# Shaping an antibody against ParB

Our target comes from ParB, a bacterial chromosome partitioning protein. The site spans helices and loops, where leucines and aromatic rings sit among charged side chains.

Here is the target: MLALRPTQFAIGMREVDRKTAKFRALGRKKLKAYLRRHPLPVVVGPGGVEHVVDGHHHLRACWEAGHRRVFIDVKADYSRLSSADFWVAMRKSSWTHLYDEFGGGPHRPQRLPEDIRGAADDAYRSLAWAVRRAGGFKKSAMLYAEFKWADFFRENLLIGHGVEAFDRAVKEGLRLCRSRESRRLPGAER

And here is the starting antibody Fv: VH: QVQLEQSGAEVKKPGSSVKVSCKASGPSISRKIISWVRQAPGQGLEWMGRIATLFGTANYAQKFQGRVTFTADKSTATSYMELRSLKSEDTAVYYCARRNRSEGHHGLGVWGLGTTVTVSS VL: DIVMTQSPLSLPVIPGEPASISCRSSQSLVNFNGNNFLDWYLQKPGQSPQLLIYLASNRASGVPDRFSGSGSGTDFTLTISRVEAEDVGVYYCLQYLEHPPRTFGGGTKLEIK

Backbone model:
């Protein structure tokens, strides 16, 4: 069981699956070196509880690959704050994303999963990742940039069922990336 | 509190067509996927299809394929349902509906008041 | 198409008593996340339909807590713990796992005795 607490409800499990395959292919020594070069940013909260504020897909993929340890980079120590003041500070710093796997919210932070295994799959978050990889928009340093794209796709297309439905959604997502309505989204190229 | 405003009641002859409008009003930006549902007198609800309005991508229930066309005008925030080759059994109330974006699901939380279409000779 | 079957067709109820409405689908409505893609709608006399329950068990905004949804897979139940006069109307289930088409159940008319 990982002791790191998530600060978001949802992840893109297709991105996790690709990272999991990558981590399994590296072997133990190379994976440990990779993880050391990519520490997870963490904020220490009330009771000394460590919260992951970025890299939730990375953390989940480590778990799925059977690796139980990660390297962390402590960004802030709020251990002396009350729970209420802690979450005010976290929202102020944009170190939480309180929207569920259907894009609904914001939810109370007390409903966040206790560990990364509880983060649910948002198919539109997977779509945003896949569309970016296909060249639809550039990777952005803005926090939660791909969730902004996920919300845009959620409002403009439906991901269907069946083996080909996701690939059709990627094609539609690429068309949406060329729209005027996407120009203000992070990493937009038009 | 986004409202969906539908066009008024229509009386049509068999063999003609009807075009019902659905305009989003208020401060909403979530009107980009519109579903169409009808209800014949004394009958249940029947899903007709939906349109994603940005590029006009529509999907229709098989029963209506070939007879119905959904269109949209983004500049006026208005979606349209056109049903052709009208028959007496097309007499119904026609609703537009969409999801309530604040609830984080694809359930139809926002409905128009309905447009009564009567097909009679 | 996924066929949705509701029972009963008509449900007369004494105010203050519970009511249950059943909906069955011809195939499972569960996706890989374990969510059941089934909604419940109420159409009161002379009104547009309104969403009551989404994803089988979640109340829509403003829906009283006497309404609850349960079930999974192919069998679903809407329960009203204590029926009030304002609850009269026709209740519909809707599947939205497949598209197109999304399909409604045939409806259950709730009436006061």
């Amino acid at each position: 069981m990982l002791a790191l607490r998530p600060t978001q409800f949802a992840i893109g499990m297709r991105e996790v699956d690709r990272k999991t395959a990558k981590f399994r292919a590296l072997g133990r020594k190379k994976l440990k070196a990779y993880l050391r070069r990519h520490p997870l940013p963490v904020v220490v909260g009330p009771g000394g509880v460590e919260h992951v504020v970025d890299g939730h897909h990375h953390l989940r993929a480590c778990w799925e690959a059977g690796h139980r340890r990660v390297f962390i980079d402590v960004k802030a120590d709020y251990s002396r704050l009350s729970s209420a003041d802690f979450w005010v500070a976290m929202r102020k710093s944009s170190w939480t994303h309180l929207y569920d796997e259907f894009g609904g919210g914001p939810h109370r932070p007390q409903r966040l999963p206790e560990d990364i295994r509880g983060a649910a799959d948002d198919a539109y978050r997977s779509l945003a990742w896949a569309v970016r990889r296909a060249g639809g928009f550039k990777k952005s340093a803005m926090l939660y940039a791909e969730f902004k794209w996920a919300d845009f796709f959620r409002e403009n297309l439906l991901i269907g069922h069946g083996v080909e439905a996701f690939d059709r959604a990627v094609k539609e997502g690429l068309r949406l990336c060329r729209s005027r309505e996407s120009r203000r989204l992070p990493g937009a190229e038009r | 509190q986004v409202q969906l405003e539908q066009s008024g009641a229509e009386v049509k002859k068999p063999g003609s067509s009807v075009k019902v409008s659905c305009k989003a009003s208020g401060p909403s930006i979530s009107r980009k996927i519109i579903s169409w549902v009808r209800q014949a007198p004394g009958q249940g609800l029947e899903w007709m299809g939906r349109i994603a309005t940005l590029f006009g991508t529509a999907n229709y229930a098989q029963k209506f394929q070939g007879r119905v066309t959904f269109t949209a005008d983004k500049s006026t925030a208005t979606s349209y349902m056109e049903l052709r080759s009208l028959k007496s059994e097309d007499t119904a109330v026609y609703y537009c509906a969409r999801r309530n974006r604040s609830e984080g699901h694809h359930g139809l939380g926002v409905w128009g008041l309905g447009t009564t279409v009567t097909v009679s000779s | 198409d996924i066929v949705m079957t509701q029972s009963p067709l008509s449900l007369p109820v004494i105010p203050g008593e519970p009511a249950s409405i059943s909906c069955r689908s011809s195939q499972s409505l569960v996706n890989f996340n374990g969510n059941n893609f089934l909604d419940w709608y109420l159409q009161k006399p002379g009104q547009s339909p309104q969403l009551l329950i989404y994803l089988a068990s979640n109340r829509a905004s403003g829906v009283p807590d006497r309404f609850s949804g349960s079930g999974s897979g192919t069998d679903f139940t809407l329960t009203i713990s204590r029926v009030e006069a304002e609850d009269v109307g026709v209740y519909y289930c809707l599947q939205y796992l497949e598209h197109p088409p999304r399909t409604f159940g045939g409806g259950t008319k709730l009436e006061i005795k």

All the structures and binding outcomes we discuss are computed, not measured. Numbering is sequential along each chain. Antibody residues carry VH or VL, and the others belong to the target. Each step modifies the best design so far, which we call the reference.

## The heavy-chain loops and the helices

Step 1 combines VH R31S, VH F55L and VH E103Y, and scores far above the start. In CDR-H2, phenylalanine lies against R175 and L176. The more flexible leucine keeps both, reaches E172 and forms a backbone hydrogen bond to R175, while neighbouring VH L54 gains F152 and N156. The serine makes no lasting contact and the tyrosine only grazes G104, so a better CDR-H2 fit is plausible, though not isolated. All three carry forward.

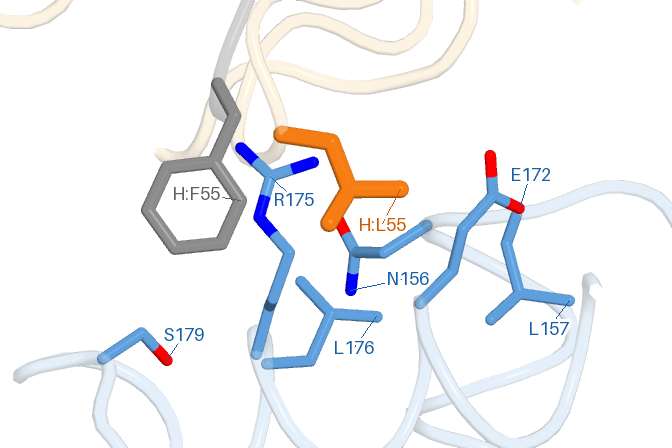
VH F55L beside E172, R175 and L176, with the old side chain gray, the new one orange and target residues blue. These views use one predicted model apiece and draw its polar contacts as dashes; the text goes by what most predictions agree on, which may be fewer bonds.

With VH T57S and VH R101L, step 2 ranks about level, and the reference stands. Serine, like threonine, skims E172 and R175. In CDR-H3, leucine trades a salt bridge to E155 for packing against R154 and E155. The pose shifts, and gains may offset losses.

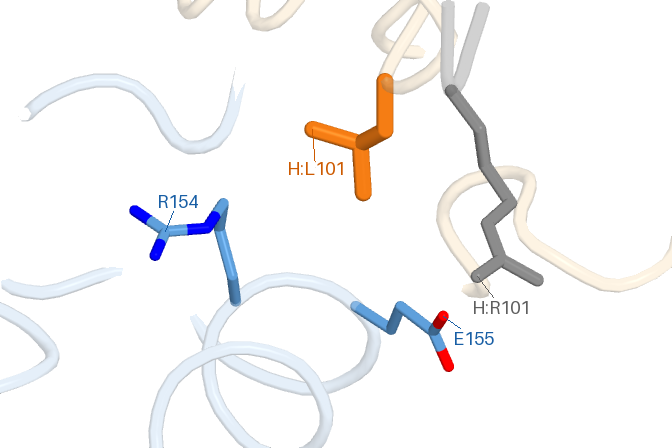
VH R101L with R154 and E155.

Step 3, VH A52V with VH G104D, ranks lower. Both positions touch the target only lightly, before and after, but VL F37 loses F102. Replacing a flexible glycine may disturb how the loops settle there.

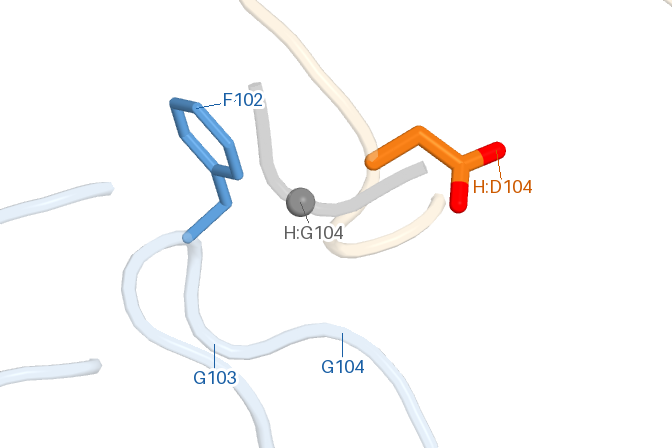
VH G104D near F102, G103 and G104.

## CDR-H3 and its neighbours

In step 4, VH R99T and VH Y103E are predicted to impair binding. Threonine gives up arginine's salt bridge to E155, and glutamate loses the tyrosine's faint contact. VH R101 also loses its bridge, so poorer charge pairing at E155 may contribute.

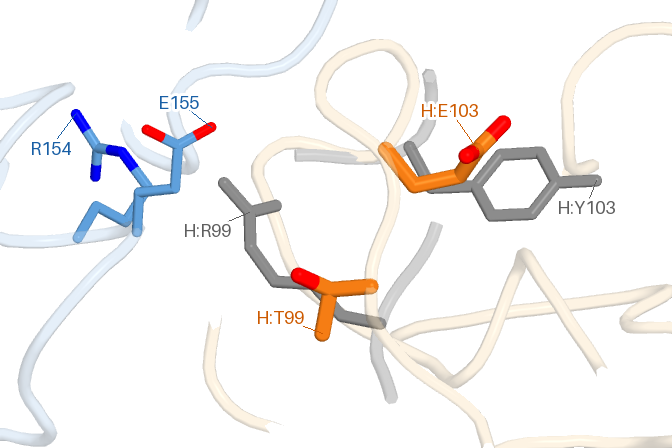
VH R99T and VH Y103E with R154 and E155.

Step 5 brings VH R99M, VH Y103N and VL N35L, giving a poorer predicted binder. Methionine rests on L158 instead of pairing with E155, and the new asparagine makes no stable contact. In CDR-L1, leucine keeps F102 but cannot supply the side-chain hydrogen bond to E101. Either polar loss could matter.

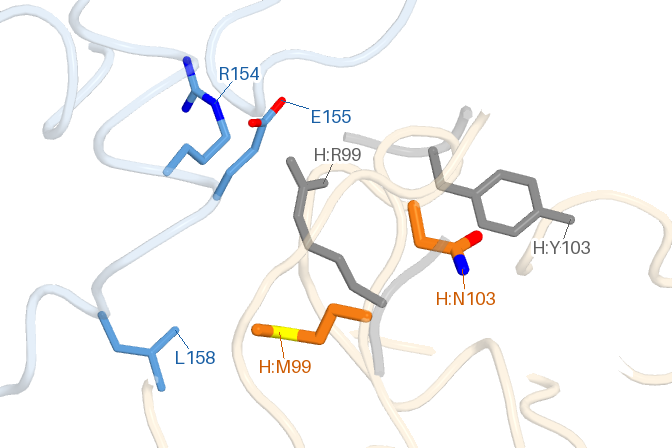
VH R99M and VH Y103N with R154, E155 and L158.

VH I33L, VH Y103W and VL F37Y put step 6 below the reference. In CDR-H1, isoleucine spans E155 through L158, whereas the differently branched leucine reaches only N156 and L157. Tryptophan still just brushes G104, and VL Y37 loses the contact with F102. We cannot apportion the cost.

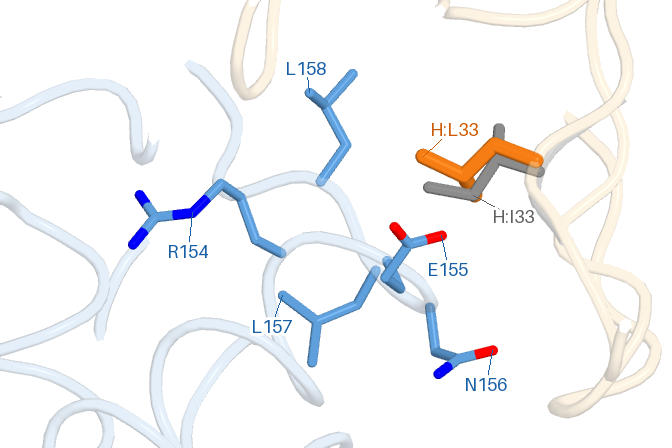
VH I33L along the stretch from R154 to L158.

Step 7 pairs VH L54I with VH R99Q and is predicted to bind more weakly. Isoleucine keeps three of leucine's partners but misses F152, and neutral glutamine loses the E155 bridge. Shape and charge are both possible causes.

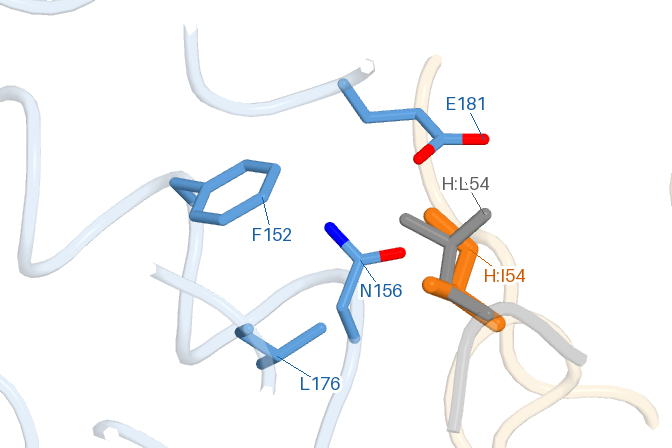
VH L54I among F152, N156, L176 and E181.

For step 8, VH R99N and VL F32K score about the same as the reference, which stays. Arginine's bridge to E155 and phenylalanine's contact with D121 both disappear. So VH R99 is dispensable in this combination, perhaps because repulsion from nearby R154 offsets its salt bridge.

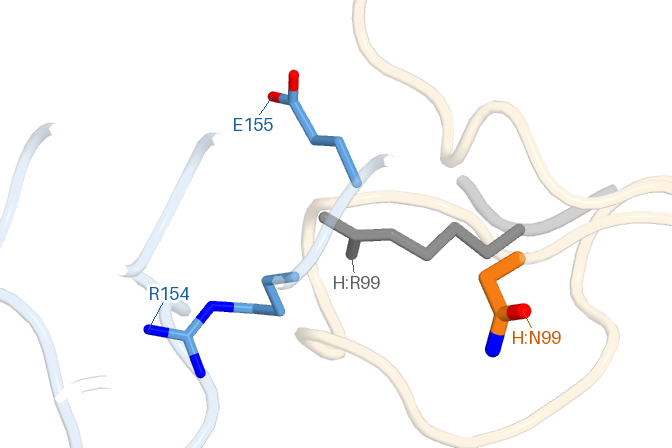
VH R99N beside R154 and E155.

## CDR-H2 and the light-chain contacts

Step 9 introduces VH L55V, VL N35V and VL L97V, and ranks far lower. The shorter VH V55 loses E172 and the backbone bond to R175. VL V35 retains F102 but loses its bond to E101. Closer packing of VL V97 against H161 evidently does not compensate.

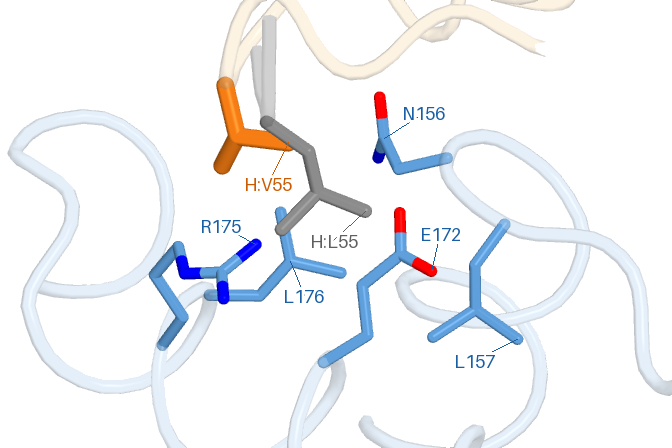
VH L55V facing E172, R175 and L176.

VH L55R and VL N33S, in step 10, are predicted to impair binding greatly. Arginine gains a salt bridge to E172, but brings its positive charge near R175 and loses the backbone bond. Serine gives up asparagine's hydrogen bond to the backbone of D121. One new charge pair seems too little to cover these costs.

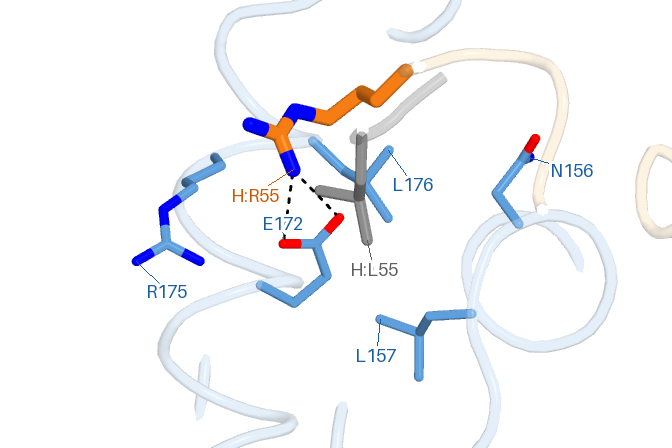
VH L55R with E172, R175 and L176.

Step 11, with VH S31F, VH T57N and VL L55D, scores far below the reference. VH position 31 still has no stable partner, and asparagine turns a glancing contact into a hydrogen bond with E172. In CDR-L2, however, aspartate loses leucine's packing against F102. A carboxylate probably suits that nonpolar ring poorly, though contacts elsewhere also vanish.

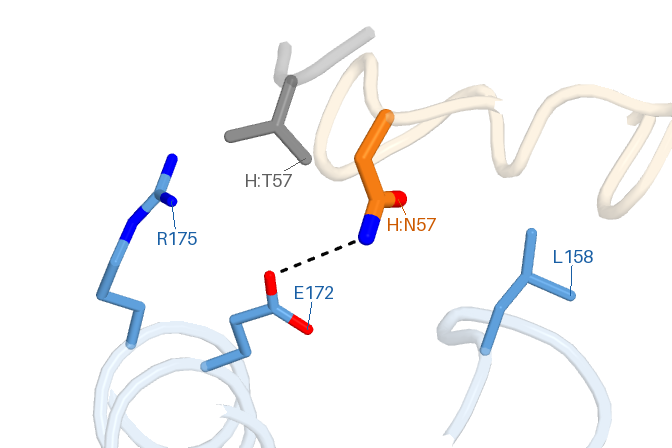
VH T57N near L158, E172 and R175.

## The two CDR3 loops and their surroundings

In step 12, VH H106Y and VL P100D are predicted to improve binding. Histidine touches Y124 and L158, while tyrosine keeps only Y124. VL position 100 has no lasting contact either way. The contacts do not explain the gain, and both substitutions enter the reference.

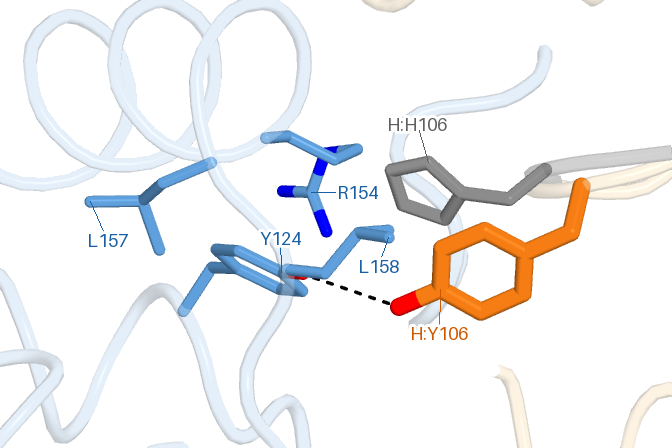
VH H106Y with Y124, R154 and L158.

Step 13 combines VH L55N and VL N35E into a far poorer predicted binder. The new asparagine hydrogen-bonds to E172 but surrenders leucine's contacts with R175 and L176. Glutamate keeps F102 but replaces the bond to E101 with a likely repulsion between acids.

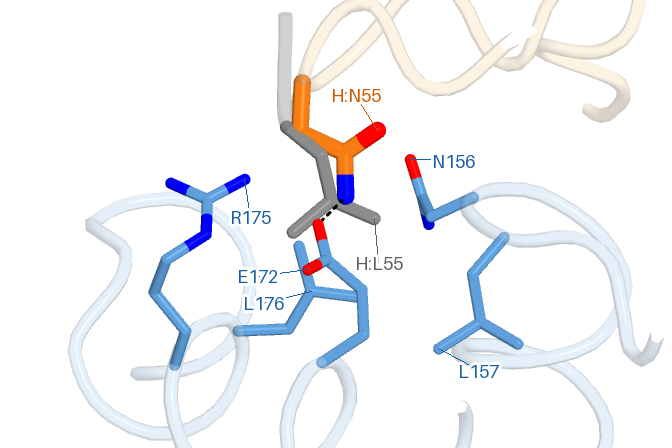
VH L55N beside E172, R175 and L176.

With VH Y106V and VL L55F, step 14 ranks lower. The small valine no longer reaches Y124. Phenylalanine keeps leucine's contact with F102, but VL F37 loses that ring and VL N35 loses its bond to E101, which may reflect crowding.

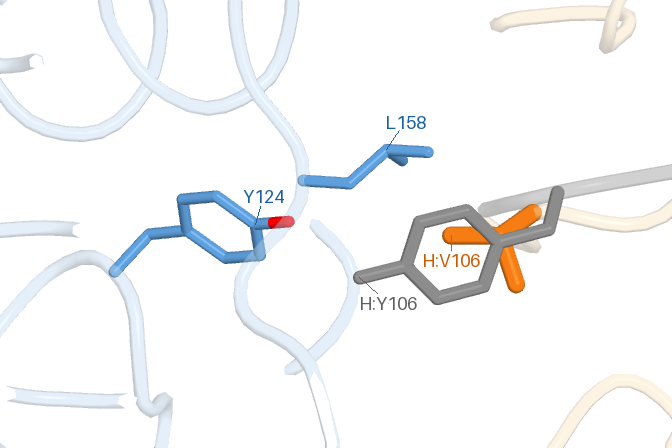
VH Y106V with Y124 and L158.

Step 15, VL F32S with VL L97Y, is predicted to bind more tightly. Serine retains only a trace of phenylalanine's contact with D121. In CDR-L3, tyrosine lies against H161 as leucine does, and adds a backbone hydrogen bond. VH Y106 also gains a hydrogen bond to R154, so the benefit may be spread across both chains. We carry both substitutions forward.

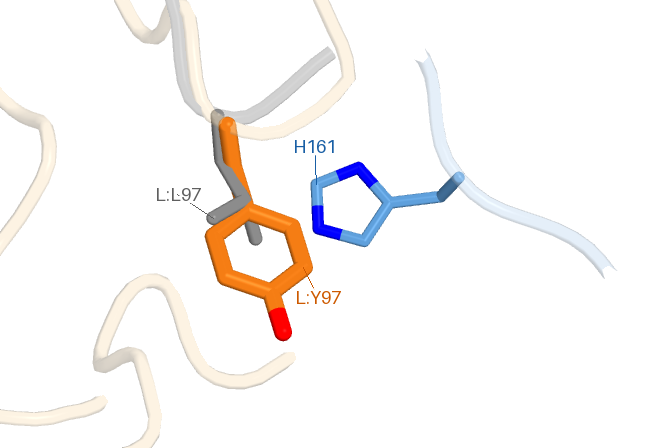
VL L97Y beside H161.

## Around CDR-H1

VH K32R and VH L54Y leave step 16 about even, so we keep the reference. Arginine preserves lysine's contact with N156 and its backbone-to-backbone bond with E155, which needs no particular side chain. Tyrosine loses F152, N156 and L176 but hydrogen-bonds to E181, apparently a fair exchange.

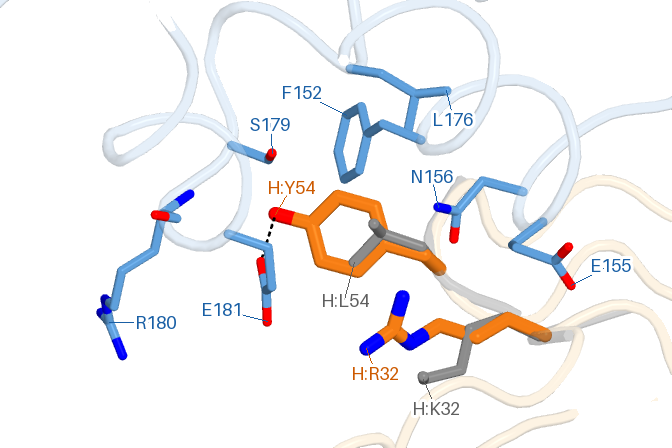
VH L54Y and VH K32R with F152, E155, N156, L176 and E181.

Step 17 makes VH I33V and VL R102K, and scores much like the reference, which is retained. Valine keeps isoleucine's branching near the backbone and holds N156 and L158, losing L157. Lysine drops a faint contact with L158. These losses seem tolerable.

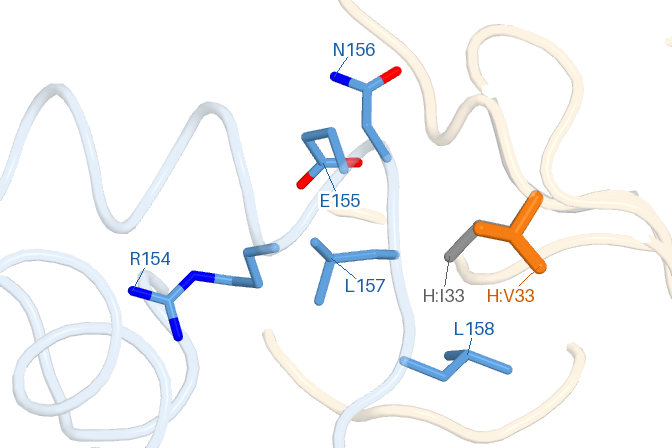
VH I33V beside N156, L157 and L158.

## The whole interface

The best design is the one from step 15, and it ranks far higher than the start. It carries VH R31S, VH F55L, VH E103Y, VH H106Y, VL F32S, VL L97Y and VL P100D.

Here is its sequence: VH: QVQLEQSGAEVKKPGSSVKVSCKASGPSISSKIISWVRQAPGQGLEWMGRIATLLGTANYAQKFQGRVTFTADKSTATSYMELRSLKSEDTAVYYCARRNRSYGHYGLGVWGLGTTVTVSS VL: DIVMTQSPLSLPVIPGEPASISCRSSQSLVNSNGNNFLDWYLQKPGQSPQLLIYLASNRASGVPDRFSGSGSGTDFTLTISRVEAEDVGVYYCLQYYEHDPRTFGGGTKLEIK

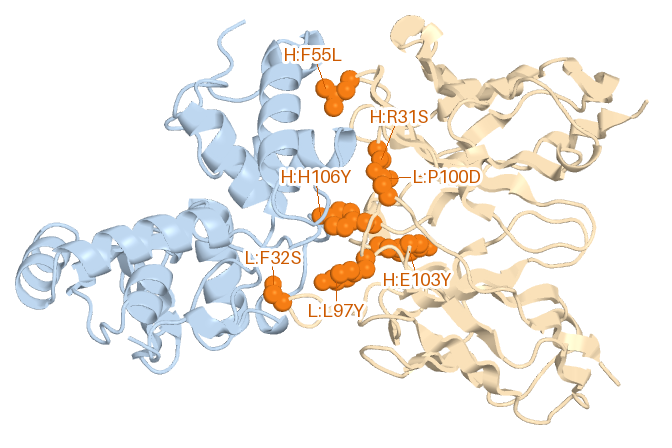
The final complex, with the target pale blue, the binder pale orange and side chains that differ from the start as orange spheres.

So what does this target want? Since substitutions always come in groups, our answers are inferences. The predictions favor aliphatic side chains at VH I33, VH L54 and VH L55, covering N156 through L158, F152 and L176. Valine at VH 33 and tyrosine at VH 54 appear acceptable, but every design with valine, arginine or asparagine at VH 55 ranks far lower.

They also favor nonpolar packing on F102 from VL F37 and VL L55, with the neutral amides of VL N33 and VL N35 bonding to D121 and E101. Tyrosines suit VH 106, against Y124 and R154, and VL 97, against H161. VH R99 and VH R101 pair with E155, although each can be replaced in some setting without a net cost.

Finally, the predictions argue against placing acids beside E101 or F102, and against giving up the packing at VH 55 for a polar bond to E172.